# How a minibinder sits against a MerR family regulator

The starting design was a 64-residue minibinder that laid two helices against a MerR family transcriptional regulator from Nocardia xishanensis. All structures and binding effects described here came from computation, and none was measured.

Target sequence: MLEVNSRPAPEPDRSDFQTGLSIAEAARRTGVSVHTLRYYERAGLVVSAVGRTAAGRRRYQQLDLDWITICTKLRATGMPIRTIRRFAELISAGDGNEQERLALLEAHRADVTAKLTETQKNLELIDHKIDVYRSWLATGDASQLWAPRREAEAR

Starting binder sequence: MSKNIFANFPAAYRAYKIGRFLVDRGIATPAEAERYYQAARNGESPEELRRLLREIIREWRARQ

The binder's helix 1 set Ile5, Phe6, Phe9 and Tyr13 against a largely nonpolar surface that included the target's Val47, Leu63, Ile70, Leu74 and Ile91. From helix 2, Tyr37 and Arg41 reached the target's Asp66. Both helices touched the target's Phe17, in a loop. Each mutant carried one change to the running best and was compared with it.

## Around the rim of the interface

The first mutant changed proline 10 to serine in helix 1, where the proline had only grazed the target's Arg101. Binding was predicted to improve. Ser10 hydrogen-bonded to Arg101, and the binder's Tyr37 picked up contact with the target's Phe17. The new bond may explain the gain, though removing a proline could also have eased the helix. This mutant became the running best.

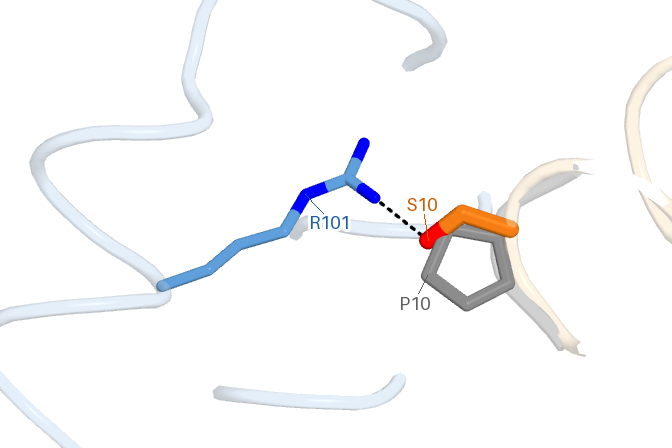
Proline 10 to serine beside the target's Arg101, with the old side chain gray, the new one orange and target residues blue. Only one of the repeated predictions is pictured each time, with dashes for its possible hydrogen bonds; the description keeps to bonds found in a majority of the models.

Next came asparagine 4 to aspartate, at a helix 1 position with no steady hold on the target. The change had a neutral influence on modelled binding. Asp4 found no partner either, which probably explains the indifference, although the binder's Ile5 slipped off the target's Ile70. Asn4 stayed.

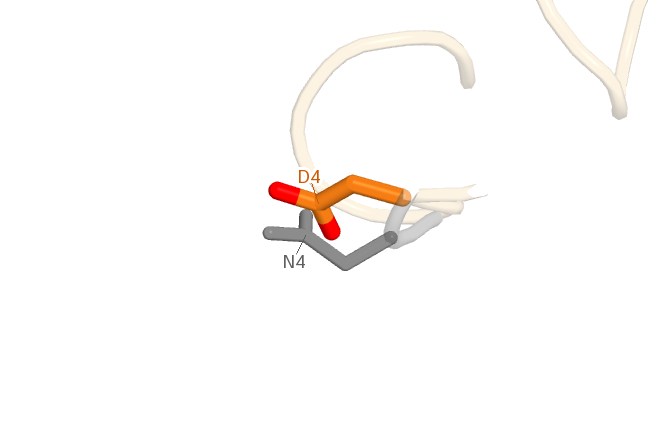
Asparagine 4 to aspartate, with no target residue near enough to draw.

In helix 2, glutamine 38 to leucine replaced a side chain that brushed the target's Gln62. This variant's predicted affinity stayed level with the running best. Leu38 made no lasting contact, so its nonpolar surface apparently had nothing to cover. Elsewhere, the binder's Arg14 stopped packing against the target's Asp95. The change was dropped.

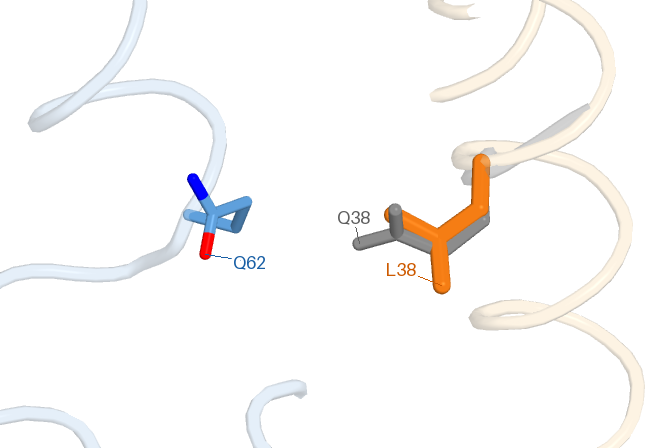
Glutamine 38 to leucine near the target's Gln62.

Valine 23 to alanine shortened a helix 1 residue that rested on the target's Phe17. Computed binding was preserved. Ala23 lost that contact, but several other binder residues surrounded the ring, which may have made this one dispensable. Val23 was retained.

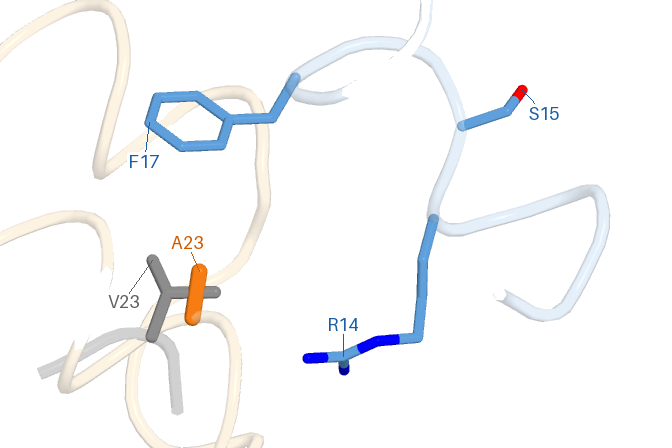
Valine 23 to alanine, with the target's Arg14, Ser15 and Phe17.

One position along, aspartate 24 to glutamate lengthened a residue that just reached the target's Ser15. The change neither favored nor disfavored binding in the model. Glu24 lay against Ser15, and the binder's Arg20 gained packing with the target's Phe17. Such peripheral contacts seemed to be worth little, and Asp24 remained.

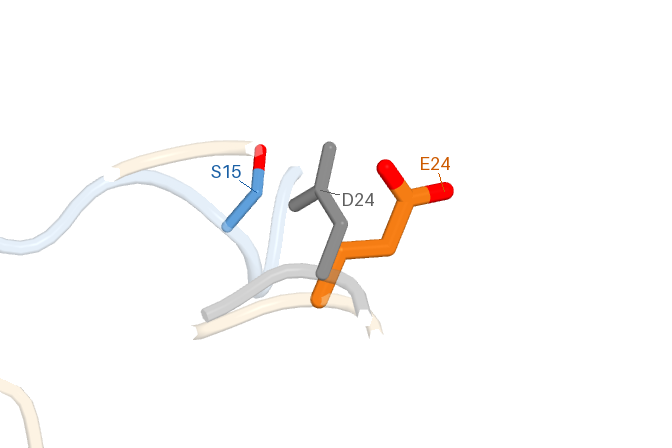
Aspartate 24 to glutamate next to the target's Ser15.

## Along helix 1

Phenylalanine 6 to tyrosine added a hydroxyl to a ring that sat against the target's Ile70, Lys73 and Leu74. Predicted affinity sank below the running best. Tyr6 held on to Ile70 and Lys73 but lost Leu74. A hydroxyl is costly to bury without a partner, and it may have shifted the ring off the leucine. Phe6 stayed.

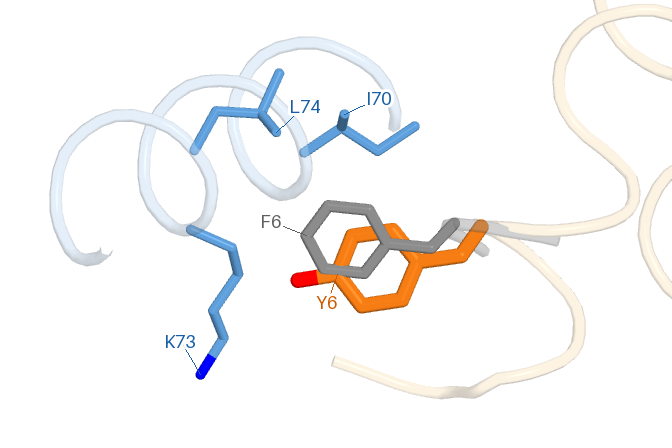
Phenylalanine 6 to tyrosine, with the target's Ile70, Lys73 and Leu74.

The following mutant changed aspartate 24 to histidine, again at the glancing contact with the target's Ser15. Binding was expected to hold steady. His24 packed against Ser15 and hydrogen-bonded to it, while the binder's Arg20 gained a salt bridge to the target's Asp16 and contact with its Phe17. As with glutamate, the extra contacts brought no clear benefit, perhaps because water competes well at a rim. The change was not kept.

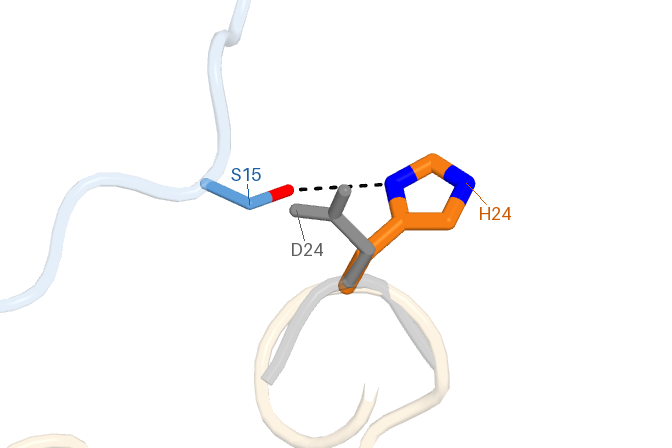
Aspartate 24 to histidine next to the target's Ser15.

Phenylalanine 6 to methionine put a flexible chain in place of the ring on the target's Ile70, Lys73 and Leu74. Its computed influence on binding was neutral. Met6 gave up Lys73 but kept Ile70 and Leu74. Taken with the tyrosine result, this suggested that nonpolar cover of those two mattered more than aromaticity. The running best kept its phenylalanine.

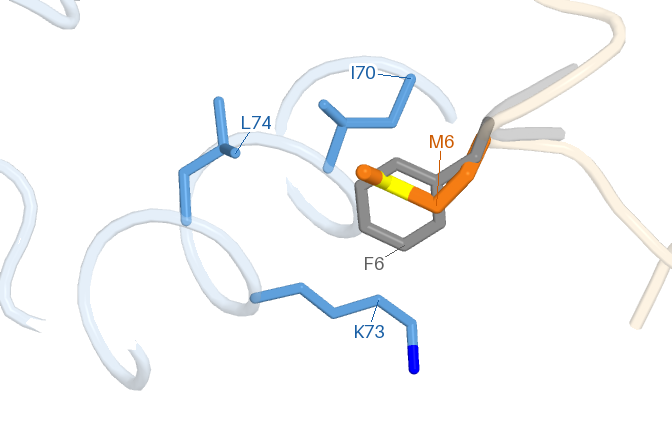
Phenylalanine 6 to methionine, with the target's Ile70, Lys73 and Leu74.

Phenylalanine 9 to alanine removed a ring nestled among the target's Val47, Leu63, Asp66, Trp67, Ile70 and Ile91. Predicted affinity fell far below the running best. The binder could no longer be placed reliably on the target, so there were no new contacts to interpret. A methyl group presumably left this hydrophobic hollow unfilled, and Phe9 was retained.

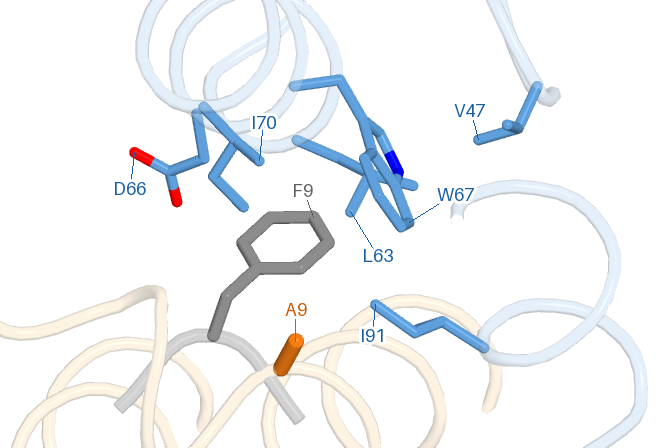
Phenylalanine 9 to alanine among the target's Val47, Leu63, Asp66, Trp67, Ile70 and Ile91.

## Both helices and the target's helical surface

Glutamine 38 to glutamate put a charge on the helix 2 residue that skimmed the target's Gln62. Modelled binding improved. Like leucine before it, Glu38 had no steady target contact, so the contacts did not explain the gain. Longer-range electrostatics or a steadier binder helix were possibilities. The change joined Ser10 in the running best.

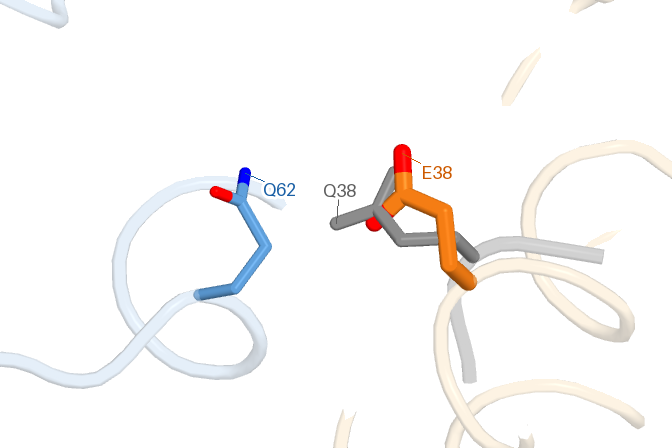
Glutamine 38 to glutamate near the target's Gln62.

Back in helix 1, tyrosine 13 to asparagine replaced a ring lying across the target's Val47, Leu63, Ile91 and Ser92. The change strongly disfavored binding in the prediction. Asn13 only grazed the first three and lost Ser92. A short, polar amide was probably unable to cover so broad and greasy a surface. Tyr13 stayed.

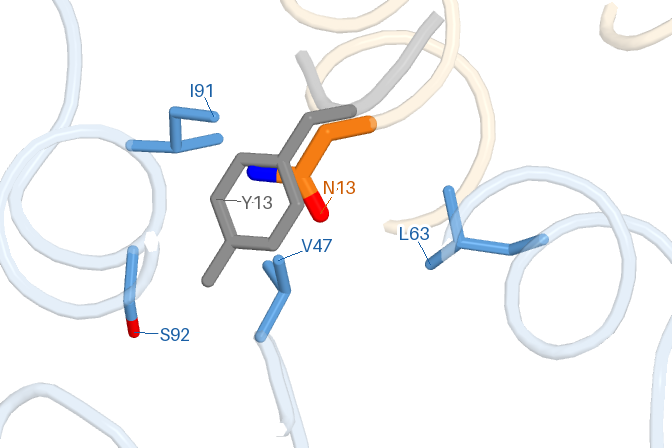
Tyrosine 13 to asparagine, with the target's Val47, Leu63, Ile91 and Ser92.

Phenylalanine 6 to arginine brought a positive charge to the spot against the target's Ile70, Lys73 and Leu74. Computed affinity dropped far below the running best. Arg6 kept Ile70 and formed a salt bridge with the target's Asp66, but left Lys73 and Leu74. The binder's Ile5 lost Ile70, and its Tyr37 traded a hydrogen bond to Asp66 for one to the backbone of the target's Leu63. The salt bridge apparently could not repay the lost nonpolar packing, consistent with both earlier changes here. Arginine was discarded.

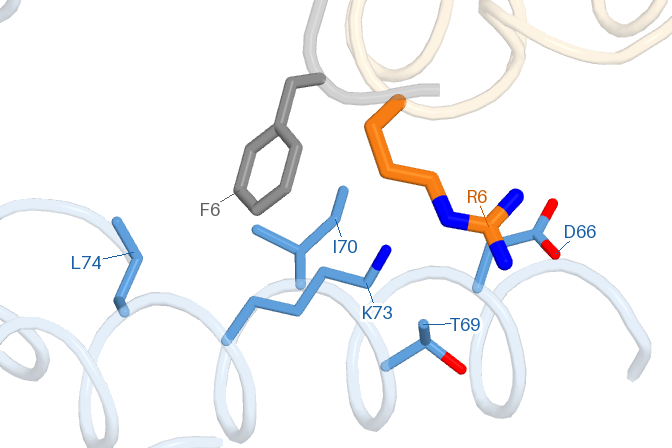
Phenylalanine 6 to arginine, with the target's Asp66, Thr69, Ile70, Lys73 and Leu74.

Tyrosine 37 to phenylalanine removed the hydroxyl from a helix 2 residue that leaned on the target's Gln62 and Leu63 and hydrogen-bonded to its Asp66. Predicted binding was preserved. Phe37 lost the bond but packed against Phe17, Gln62 and Leu63. The binder's Phe6 also reached the target's Phe87, and its Arg41 packed against Asp66. The hydroxyl thus seemed dispensable, or else the added packing offset its loss. Tyr37 remained.

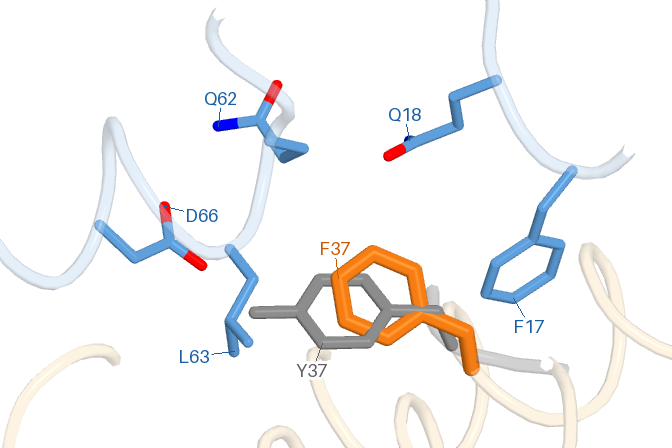
Tyrosine 37 to phenylalanine, with the target's Phe17, Gln18, Gln62, Leu63 and Asp66.

Isoleucine 5 to histidine altered a helix 1 residue resting on the target's Asp66 and Ile70. The change disfavored modelled binding. His5 made only faint contact with either, although the binder's Tyr37 gained a hydrogen bond to the backbone of the target's Leu63. The flat, polar ring probably fitted less snugly than a branched hydrocarbon. Ile5 was kept.

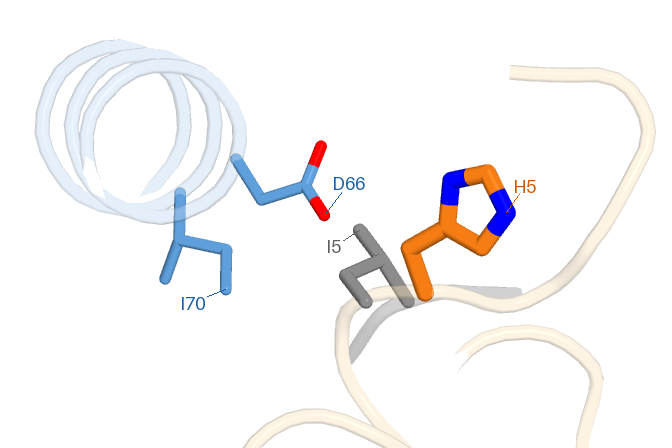
Isoleucine 5 to histidine beside the target's Asp66 and Ile70.

Tyrosine 37 to aspartate took away both the ring on the target's Gln62 and Leu63 and the hydroxyl bonded to its Asp66. Expected affinity sank far below the running best. No trustworthy bound arrangement emerged. Since phenylalanine had been tolerated, the likely causes were the missing ring and a negative charge near Asp66, which this mutant could not separate. The tyrosine stayed.

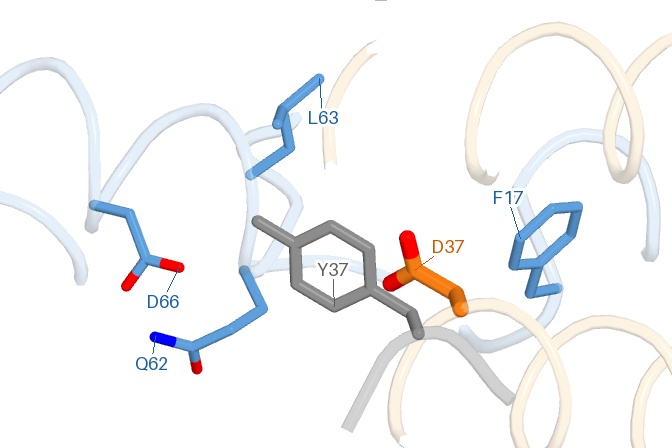
Tyrosine 37 to aspartate, with the target's Phe17, Gln62, Leu63 and Asp66.

## Helix 2 and the target's loop

Glutamate 34 to histidine replaced a residue that hydrogen-bonded to the target's Gln18. Binding was computed to improve. His34 instead packed against the target's Asp16 and hydrogen-bonded to it. The binder's Arg14 lost packing with the target's Asp95 but kept their salt bridge. Exchanging a negative charge for a hydrogen-bond donor plausibly suited this acidic loop, and the change was carried forward.

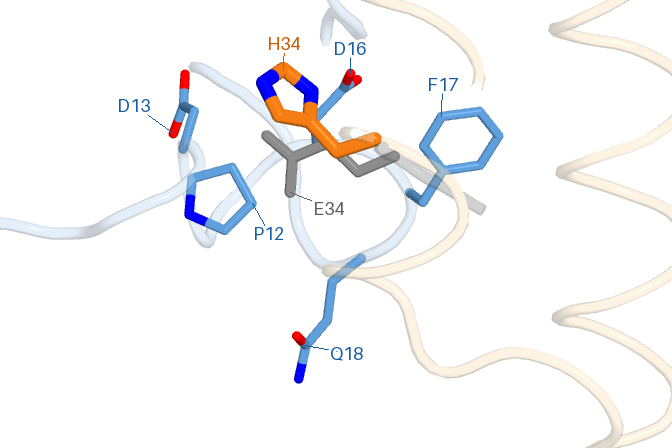
Glutamate 34 to histidine, with the target's Pro12, Asp13, Asp16, Phe17 and Gln18.

## What the target wants from a binder

The best design overall combined proline 10 to serine, glutamine 38 to glutamate and glutamate 34 to histidine. Its interface was modelled with confidence, and it was predicted to bind far better than the starting design.

Final binder sequence: MSKNIFANFSAAYRAYKIGRFLVDRGIATPAEAHRYYEAARNGESPEELRRLLREIIREWRARQ

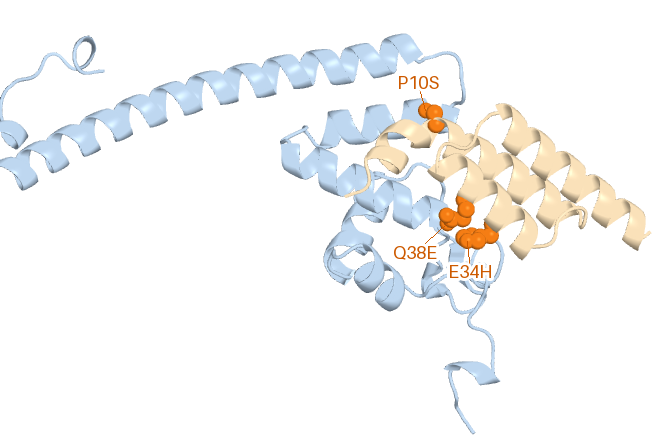
The whole final complex, with the target pale blue, the binder pale orange and the side chains that differ from the start as orange spheres.

The predictions favored large rings at binder positions 9, 13 and 37, gathered around the target's Leu63, with either tyrosine or phenylalanine serving at 37. They also favored isoleucine over histidine at 5, and a nonpolar residue at 6, phenylalanine or methionine, covering the target's Ile70 and Leu74.

Around that core, they favored serine at 10 facing the target's Arg101, histidine at 34 facing its Asp16 and, for unclear reasons, glutamate at 38. Positions 4, 23 and 24 were indifferent to the changes tried. The changes to avoid, by these predictions, were shrinking the rings, adding polar groups at 5 or 6, and giving up nonpolar packing for a salt bridge.